Shaping a minibinder against a Clostridium HTH domain-containing protein

The starting design is a three-helix minibinder of 69 residues that sits on its target, an HTH domain-containing protein from Clostridium, mainly through its first and third helices.

Target sequence: MEKIIQISHQIAYLSNMIYMLSDGILIINEADRIKGVIDILISEFEIKYETLAIYAKLELEDVQNFMDDTNSISIEKKYKLAVAVLFFHYLFERLPN

Starting binder: RRRRRIALARLLNRAAADAEENGESIVDAVEEAFRQLAEEDPDFDEEDEREFERMISDLKAFEAAQEQQ

Structure prediction before any mutation:
Amino acid sequence: MEKIIQISHQIAYLSNMIYMLSDGILIINEADRIKGVIDILISEFEIKYETLAIYAKLELEDVQNFMDDTNSISIEKKYKLAVAVLFFHYLFERLPN
Amino acid sequence: RRRRRIALARLLNRAAADAEENGESIVDAVEEAFRQLAEEDPDFDEEDEREFERMISDLKAFEAAQEQQ
């Protein structure tokens, strides 16, 4: 029972995150927060911009443009980036202290 | 905590570079990178293995969600 509940929570978390981000309006309103999470991933966790681009299935230039101006890339590209960034943040957040 | 964050970051960065160079899936590259780490690190324990298994499961779910777009 507890194993199944724990697995269900992990799957539900990822599914809910993806579902919430599939609405382009939420991504537009959250762009500054996504930029802040990227800053943490790069400066604190030593992730590379190239790595984010590869996992998000974007070009390095798309990520660089987003950091310069969050409205410089399409909503579709913002969505792809946001999902990858939040996934990375989740992975680092669950690490033991 | 910092050591585990650095190890995770190096794993994810290495896997991305390898997947790009070799034209392989990121999941395959992450699994290979972790297998090499587990063989090289004598301090690797069952908790590290359980954490990796959770990460792989989550990575597969992430990849599947991307394919739905």
């Amino acid at each position: 029972m507890e194993k199944i509940i724990q697995i269900s929570h992990q799957i539900a978390y990822l599914s809910n995150m993806i579902y919430m981000l599939s609405d382009g309006i939420l991504i537009i309103n959250e762009a500054d927060r996504i930029k802040g999470v990227i800053d943490i991933l790069i400066s604190e966790f030593e992730i590379k911009y190239e790595t984010l681009a590869i996992y998000a299935k974007l070009e390095l230039e798309d990520v660089q443009n987003f950091m310069d101006d969050t409205n410089s890339i399409s909503i579709e590209k913002k969505y792809k980036l946001a999902v990858a960034v939040l996934f990375f943040h989740y992975l680092f957040e669950r690490l033991p202290n | 905590r910092r050591r585990r964050r650095i190890a995770l970051a190096r794993l994810l960065n290495r896997a991305a570079a390898d997947a790009e160079e070799n034209g392989e899936s990121i999941v395959d590259a992450v699994e290979e990178a972790f297998r090499q780490l587990a063989e090289e690190d004598p301090d690797f324990d069952e908790e590290d293995e359980r954490e990796f298994e959770r990460m792989i499961s989550d990575l597969k779910a992430f990849e599947a969600a991307q394919e739905q777009q």

On helix 1, binder R5, L8, A9, L12 and A16 cover a largely nonpolar surface including target F45, I47, Y55, F88, L91 and F92. On helix 3, binder D58, L59 and F62 gather around target F87.

The structures and binding changes described here are computational predictions, not laboratory observations. Each candidate carries mutations of the incumbent, the best binder so far. Residues belong to the binder unless marked as the target's.

Problem. On helix 3, M55 rests against target L91, and A65 has no steady partner. What does M55K+A65K do?

Solution. The modelled interaction gets much weaker. K55 hydrogen-bonds to the backbone of target Y90, L91 and E93, but the pose shifts and L12 loses its packing against target Y55. A charge may be a poor substitute for methionine beside a leucine, though A65K could share the blame.

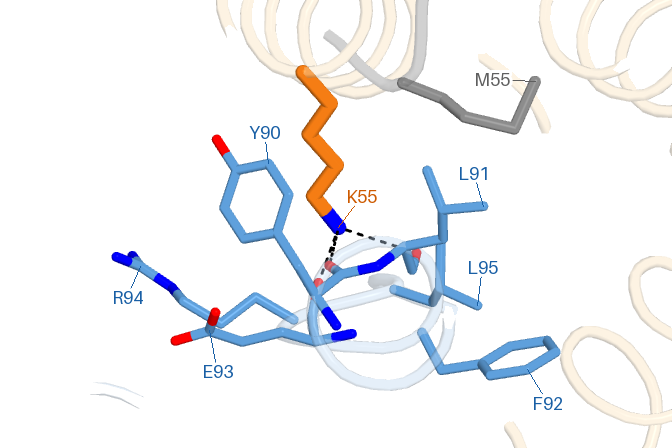
M55K near target Y90, L91 and E93, with the old side chain gray, the new one orange and target residues blue. Each close-up shows one of several predicted models, with close polar atoms joined by dashes; the text follows the consensus of the predictions, so the two can differ.

Problem. L12 nestles among target I47, Y55, F88 and F92; D58 contacts target F87, Y90 and R94; Q66 meets target Y55 and K57. How does L12I+D58V+Q66L fare?

Solution. It is strongly disfavored by the calculation. I12 loses target I47, V58 gives up a hydrogen bond to target Y90 and a salt bridge to target R94, and L66 only grazes the surface. Any of these could contribute.

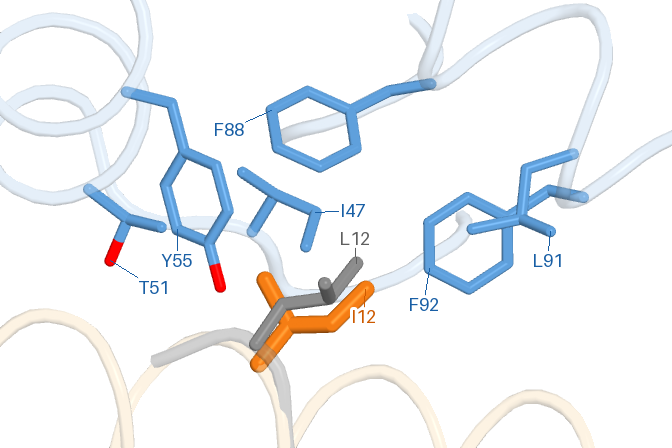
L12I among target I47, Y55, F88 and F92.

Problem. L59 lies against target Y55 and F87, while A65 lacks lasting contacts. What follows from L59Y+A65K?

Solution. The modelled interface deteriorates sharply. Y59 hydrogen-bonds to the backbone of target Y55, but the binder shifts and D58 parts from target F87 and R94. Tyrosine perhaps fits this space less well than leucine.

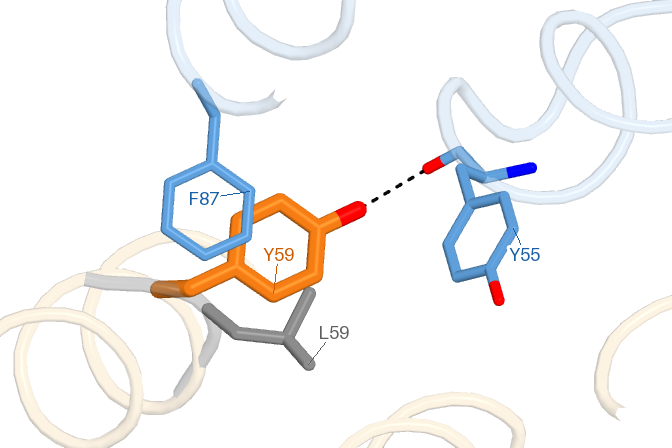
L59Y beside target Y55 and F87, with the old binder laid onto the new pose.

Problem. L12 sits in its aromatic pocket, A15 just brushes target Y55, and A65 holds nothing. What about L12I+A15Y+A65V?

Solution. This is computed to be highly unfavorable. I12 keeps only target F88, neither Y15 nor V65 finds a steady partner, and A16 leaves target T51 and I54. Helix 1 seems to sit less snugly.

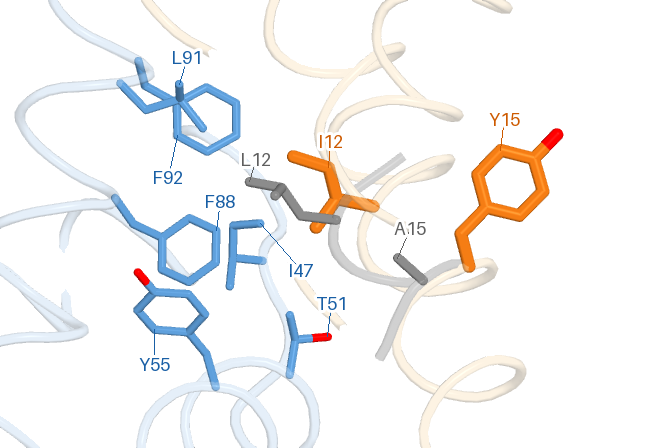
L12I+A15Y with target I47, T51, Y55 and F88.

Problem. A9 touches target I47 and F92, I26 on helix 2 meets target Y55, and the terminal Q69 rests on target Y79. Where does A9R+I26L+Q69E lead?

Solution. The modelled interaction gets weaker. R9 forms a salt bridge with target E46 and L26 adds target I54, but position 9 loses target F92 and E69 has no stable contact. The new charge pair may not repay the lost packing.

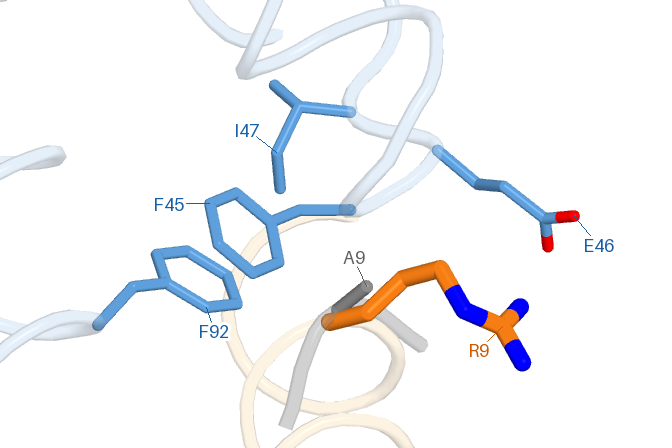
A9R near target E46, I47 and F92.

Problem. I26 touches target Y55, F44 in a loop has no regular target contact, and Q66 hydrogen-bonds to the backbone of target Y55 while leaning on target K57. How is I26L+F44L+Q66I judged?

Solution. The calculation disfavors it. L26 again reaches target I54, and I66 meets target K57 and V83 but loses the hydrogen bond. Isoleucine's packing may not make up for that loss, or F44L may disturb the binder's own fold.

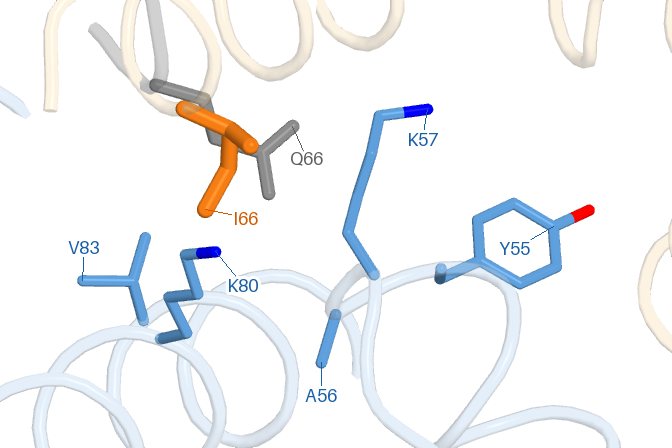
Q66I beside target Y55, K57 and V83.

Problem. N13 hydrogen-bonds to target T51 and the backbone of target E46 and K48. D58 engages target F87, Y90 and R94, and Q69 meets target Y79. What results from N13S+D58S+Q69L?

Solution. The modelled interaction becomes far weaker. S13 keeps only target T51, S58 hardly reaches the target, and L69 has no steady partner. Serine is probably too short to reproduce either set of polar bonds.

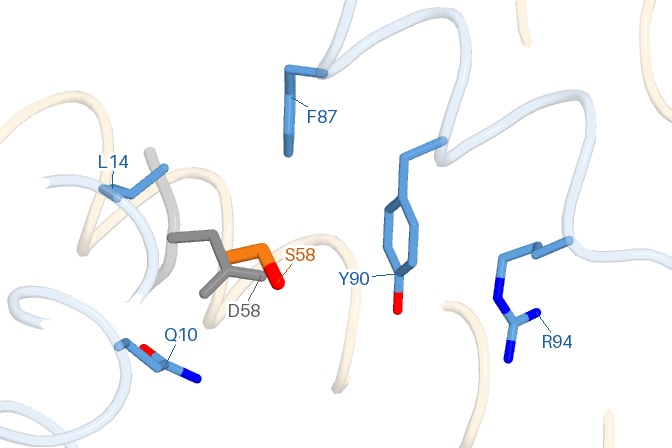
D58S near target Q10, F87, Y90 and R94.

Problem. R5 lies across target F45, F92 and L95, I26 against target Y55, and Q66 by target Y55 and K57. What comes of R5Q+I26L+Q66L?

Solution. The modelled interaction gets stronger, and this candidate becomes the incumbent. Q5 and L26 keep their predecessors' partners, L66 settles against target A56, K80 and V83, and L12 gains target L91. Better packing is a plausible cause, but no mutation is isolated, and both I26L and Q66L have appeared in losing candidates.

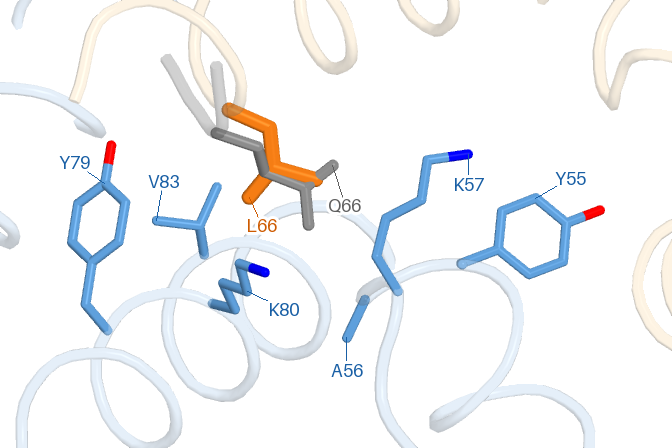
Q66L with target A56, K57, K80 and V83.

Problem. In the new incumbent, D58 rests on target F87 and A65 has a backbone hydrogen bond with target Y79. What does D58L+A65E bring?

Solution. The modelled interface deteriorates greatly. L58 contacts target Y13 and Y90 instead, E65 hydrogen-bonds to target Y79, and L12 loses target L91. Leucine may draw helix 3 toward a less useful patch.

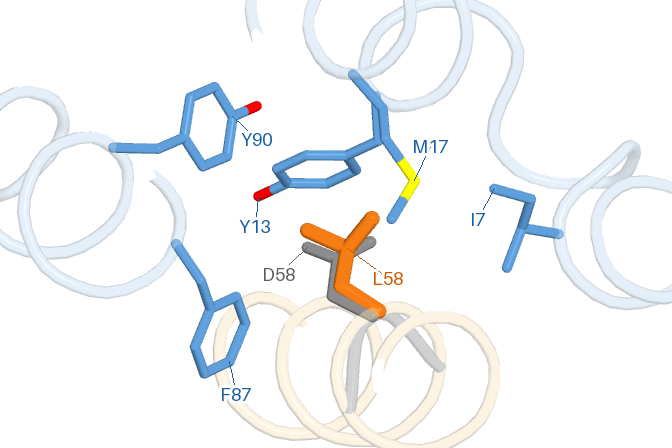
D58L near target Y13, F87 and Y90, with the old binder superimposed on the new pose.

Problem. L12 now touches target I47, Y55, F88, L91 and F92, whereas binder E46 has no steady target partner. How does L12I+E46S compare?

Solution. It is computed to be very unfavorable. I12 retains just target Y55 and F88. Isoleucine branches closer to the backbone than leucine and may suit this helical site less well, although E46S could also contribute.

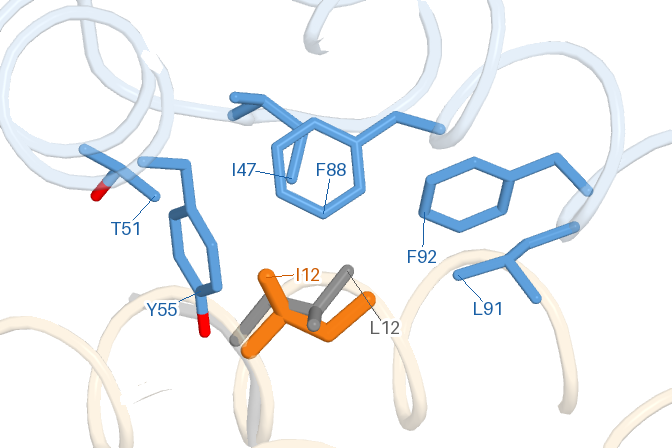
L12I with target I47, Y55, F88, L91 and F92.

Problem. At the binder's N terminus, R1 hydrogen-bonds to target N97 and the backbone of target F92, and R2 skims target E46. What happens with R1A+R2S?

Solution. The modelled interface improves, and both mutations are carried forward. A1 lies against target F45, while S2 touches target N97 and hydrogen-bonds to the backbone of target P96. Q5 takes over the bond to target F92. Short side chains may let this end tuck in more closely.

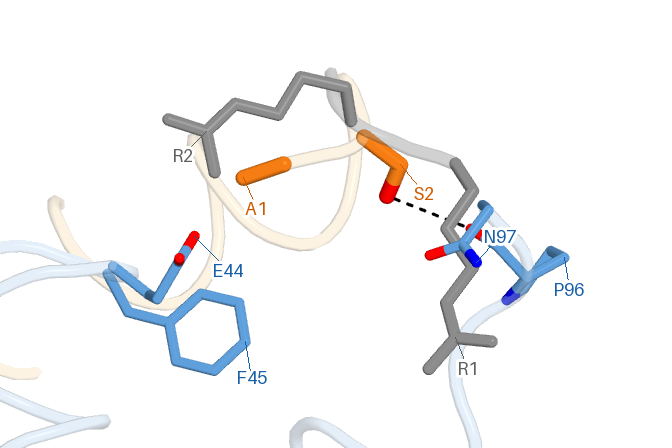
R1A+R2S near target F45, P96 and N97, with the old binder laid onto the new pose.

Problem. D58 now touches target F87 and forms a salt bridge with target R94, while E32 and D45 lack steady target contacts. What does E32Q+D45N+D58L do?

Solution. The calculation heavily disfavors it. L58 exchanges those partners for target I11, and L66 loses target A56. The missing charge pair is one likely contributor.

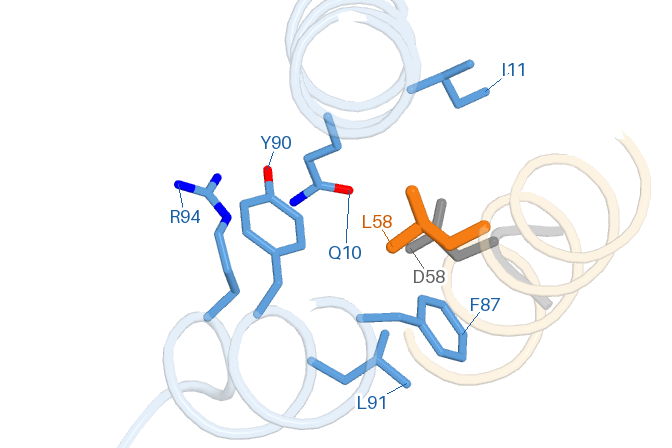
D58L near target I11, F87 and R94.

Problem. L12 contacts target I47, Y55, F88 and F92, and F52 on helix 3 has no lasting target contact. How does L12I+F52V fare?

Solution. The modelled interaction gets much weaker. The pose shifts, I12 keeps only target F88, and V52 meets target P96. Shrinking F52 may alter the binder's internal packing, compounding a poorer fit at position 12.

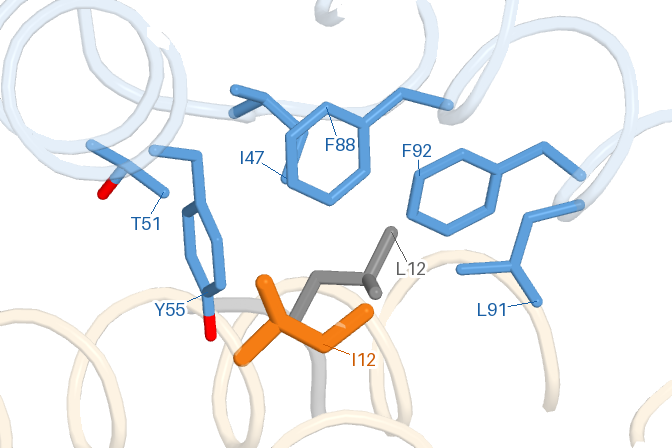
L12I among target I47, Y55, F88 and F92.

Problem. On helix 2, V30 grazes target Y55 and E31 has no steady partner. What follows from V30A+E31Q?

Solution. The pair is favored by the calculation and joins the incumbent. Neither new residue holds the target, though L12 regains target L91 and L66 adds target K57. Direct contacts do not explain the gain; the helices may settle differently.

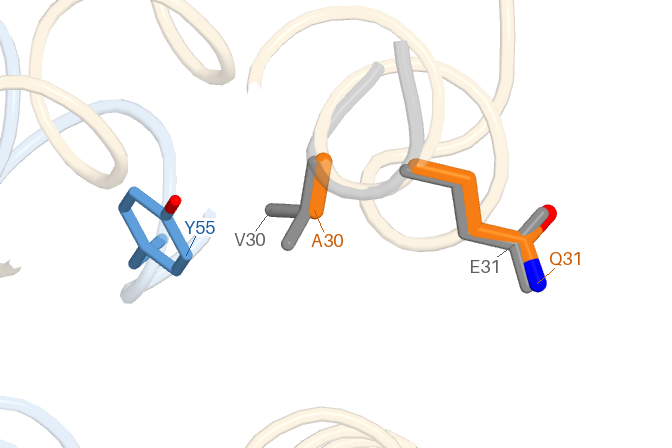
V30A+E31Q with target Y55.

Problem. L12 lies among target I47, Y55, F88, L91 and F92, I56 has no regular target contact, and D58 engages target F87 and R94. What about L12I+I56V+D58L?

Solution. The modelled interface deteriorates markedly. I12 loses only target L91, but L58 moves to target Q10 and Y90, and S2 releases target P96 and N97. The cost may be spread across the interface.

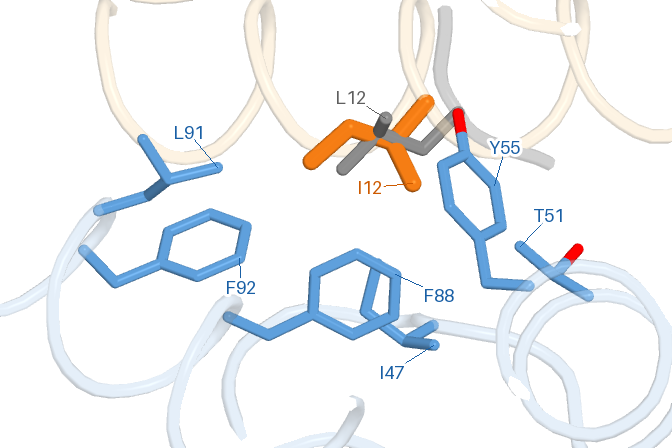
L12I beside target Y55, F88, L91 and F92.

Problem. L59 touches target Y55 and F87, L66 spans target A56, K57, K80 and V83, and E67 brushes target K57. Where does L59V+L66I+E67Y lead?

Solution. It is computed to be strongly unfavorable. V59 loses target Y55, and I66 keeps only target K57, which Y67 also contacts. Leucine's shape seems to suit positions 59 and 66 better.

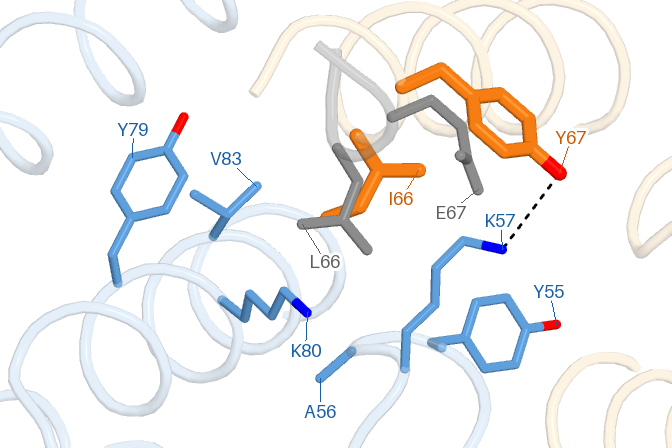
L66I+E67Y near target A56, K57, K80 and V83.

Problem. Neither F52 nor E63 steadily contacts the target. What does F52V+E63G bring?

Solution. The modelled interaction becomes far weaker. V52 reaches target P96, but E51, R54 and L59 lose packing against the target. A smaller side chain at 52 and a flexible glycine at 63 may unsettle helix 3.

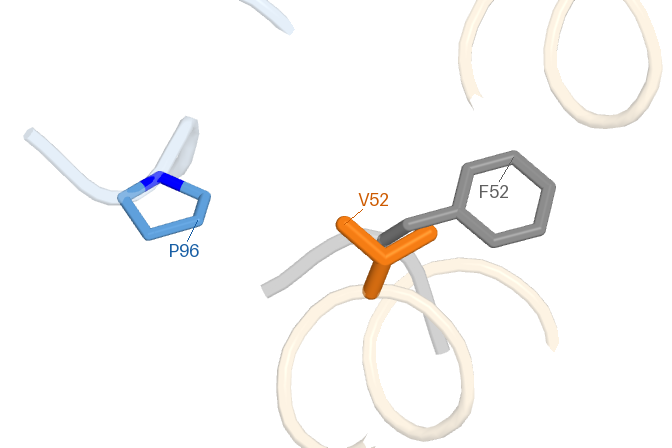
F52V near target P96, with the old binder superimposed on the new pose.

Problem. N13 hydrogen-bonds to target E46, K48 and T51, A16 fits against target T51, I54 and Y55, and L59 meets target Y55 and F87. How is N13P+A16K+L59V judged?

Solution. It is severely disfavored by the calculation. The binder cannot be placed reliably, so its contacts are unknown. Proline probably disrupts helix 1, and lysine may crowd a site suited to alanine.

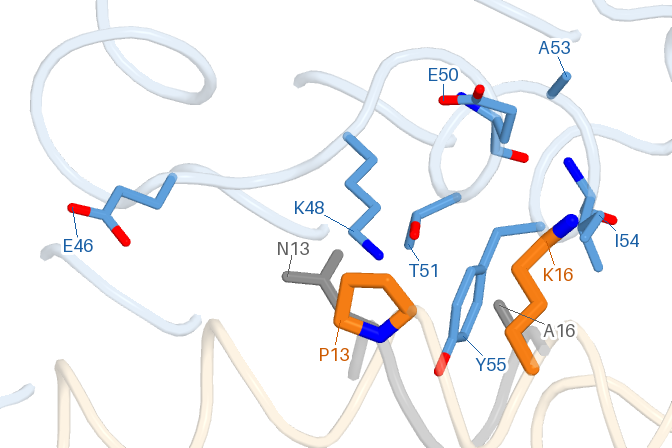
N13P+A16K near target K48, T51, I54 and Y55, with the variant laid onto the earlier design's pose.

The best design overall carries R1A+R2S+R5Q+I26L+V30A+E31Q+Q66L. Its modelled interaction is much stronger than the starting design's, and its interface is predicted with confidence.

Final binder: ASRRQIALARLLNRAAADAEENGESLVDAAQEAFRQLAEEDPDFDEEDEREFERMISDLKAFEAALEQQ

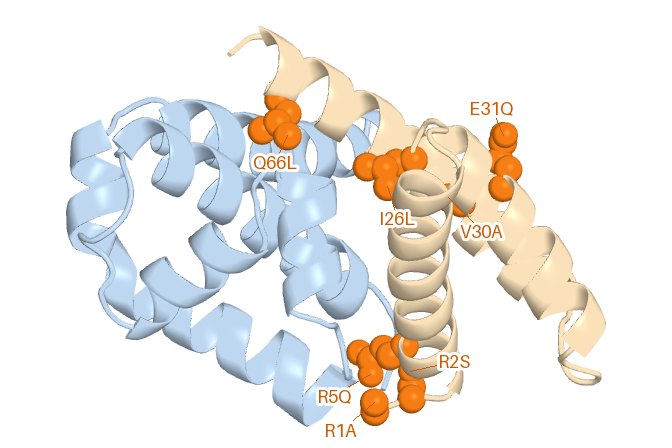
The final complex, with the target pale blue, the binder pale orange and side chains that differ from the start as orange spheres.

The predictions favor a binder that covers the target's aromatic surface with closely fitting nonpolar side chains. On helix 1, that means L8 and L12 against target L91 and F92 and small residues at 9 and 16, supported by N13 bonding to the target backbone. On helix 3, it means M55 against target L91, L59 and F62 against target Y55 and F87, and L66 reaching target V83, with the acidic D58 near target R94. Small residues at 1 and 2 and glutamine at 5 accompany the predicted gains.

Because the mutations always come in groups, the cautions are inferences. The predictions disfavor candidates with isoleucine at 12 or 66, replacements of N13, D58 or L59, or long charged side chains at 9, 16 or 55. They also disfavor those that shrink F52 or put proline or glycine into the contacting helices.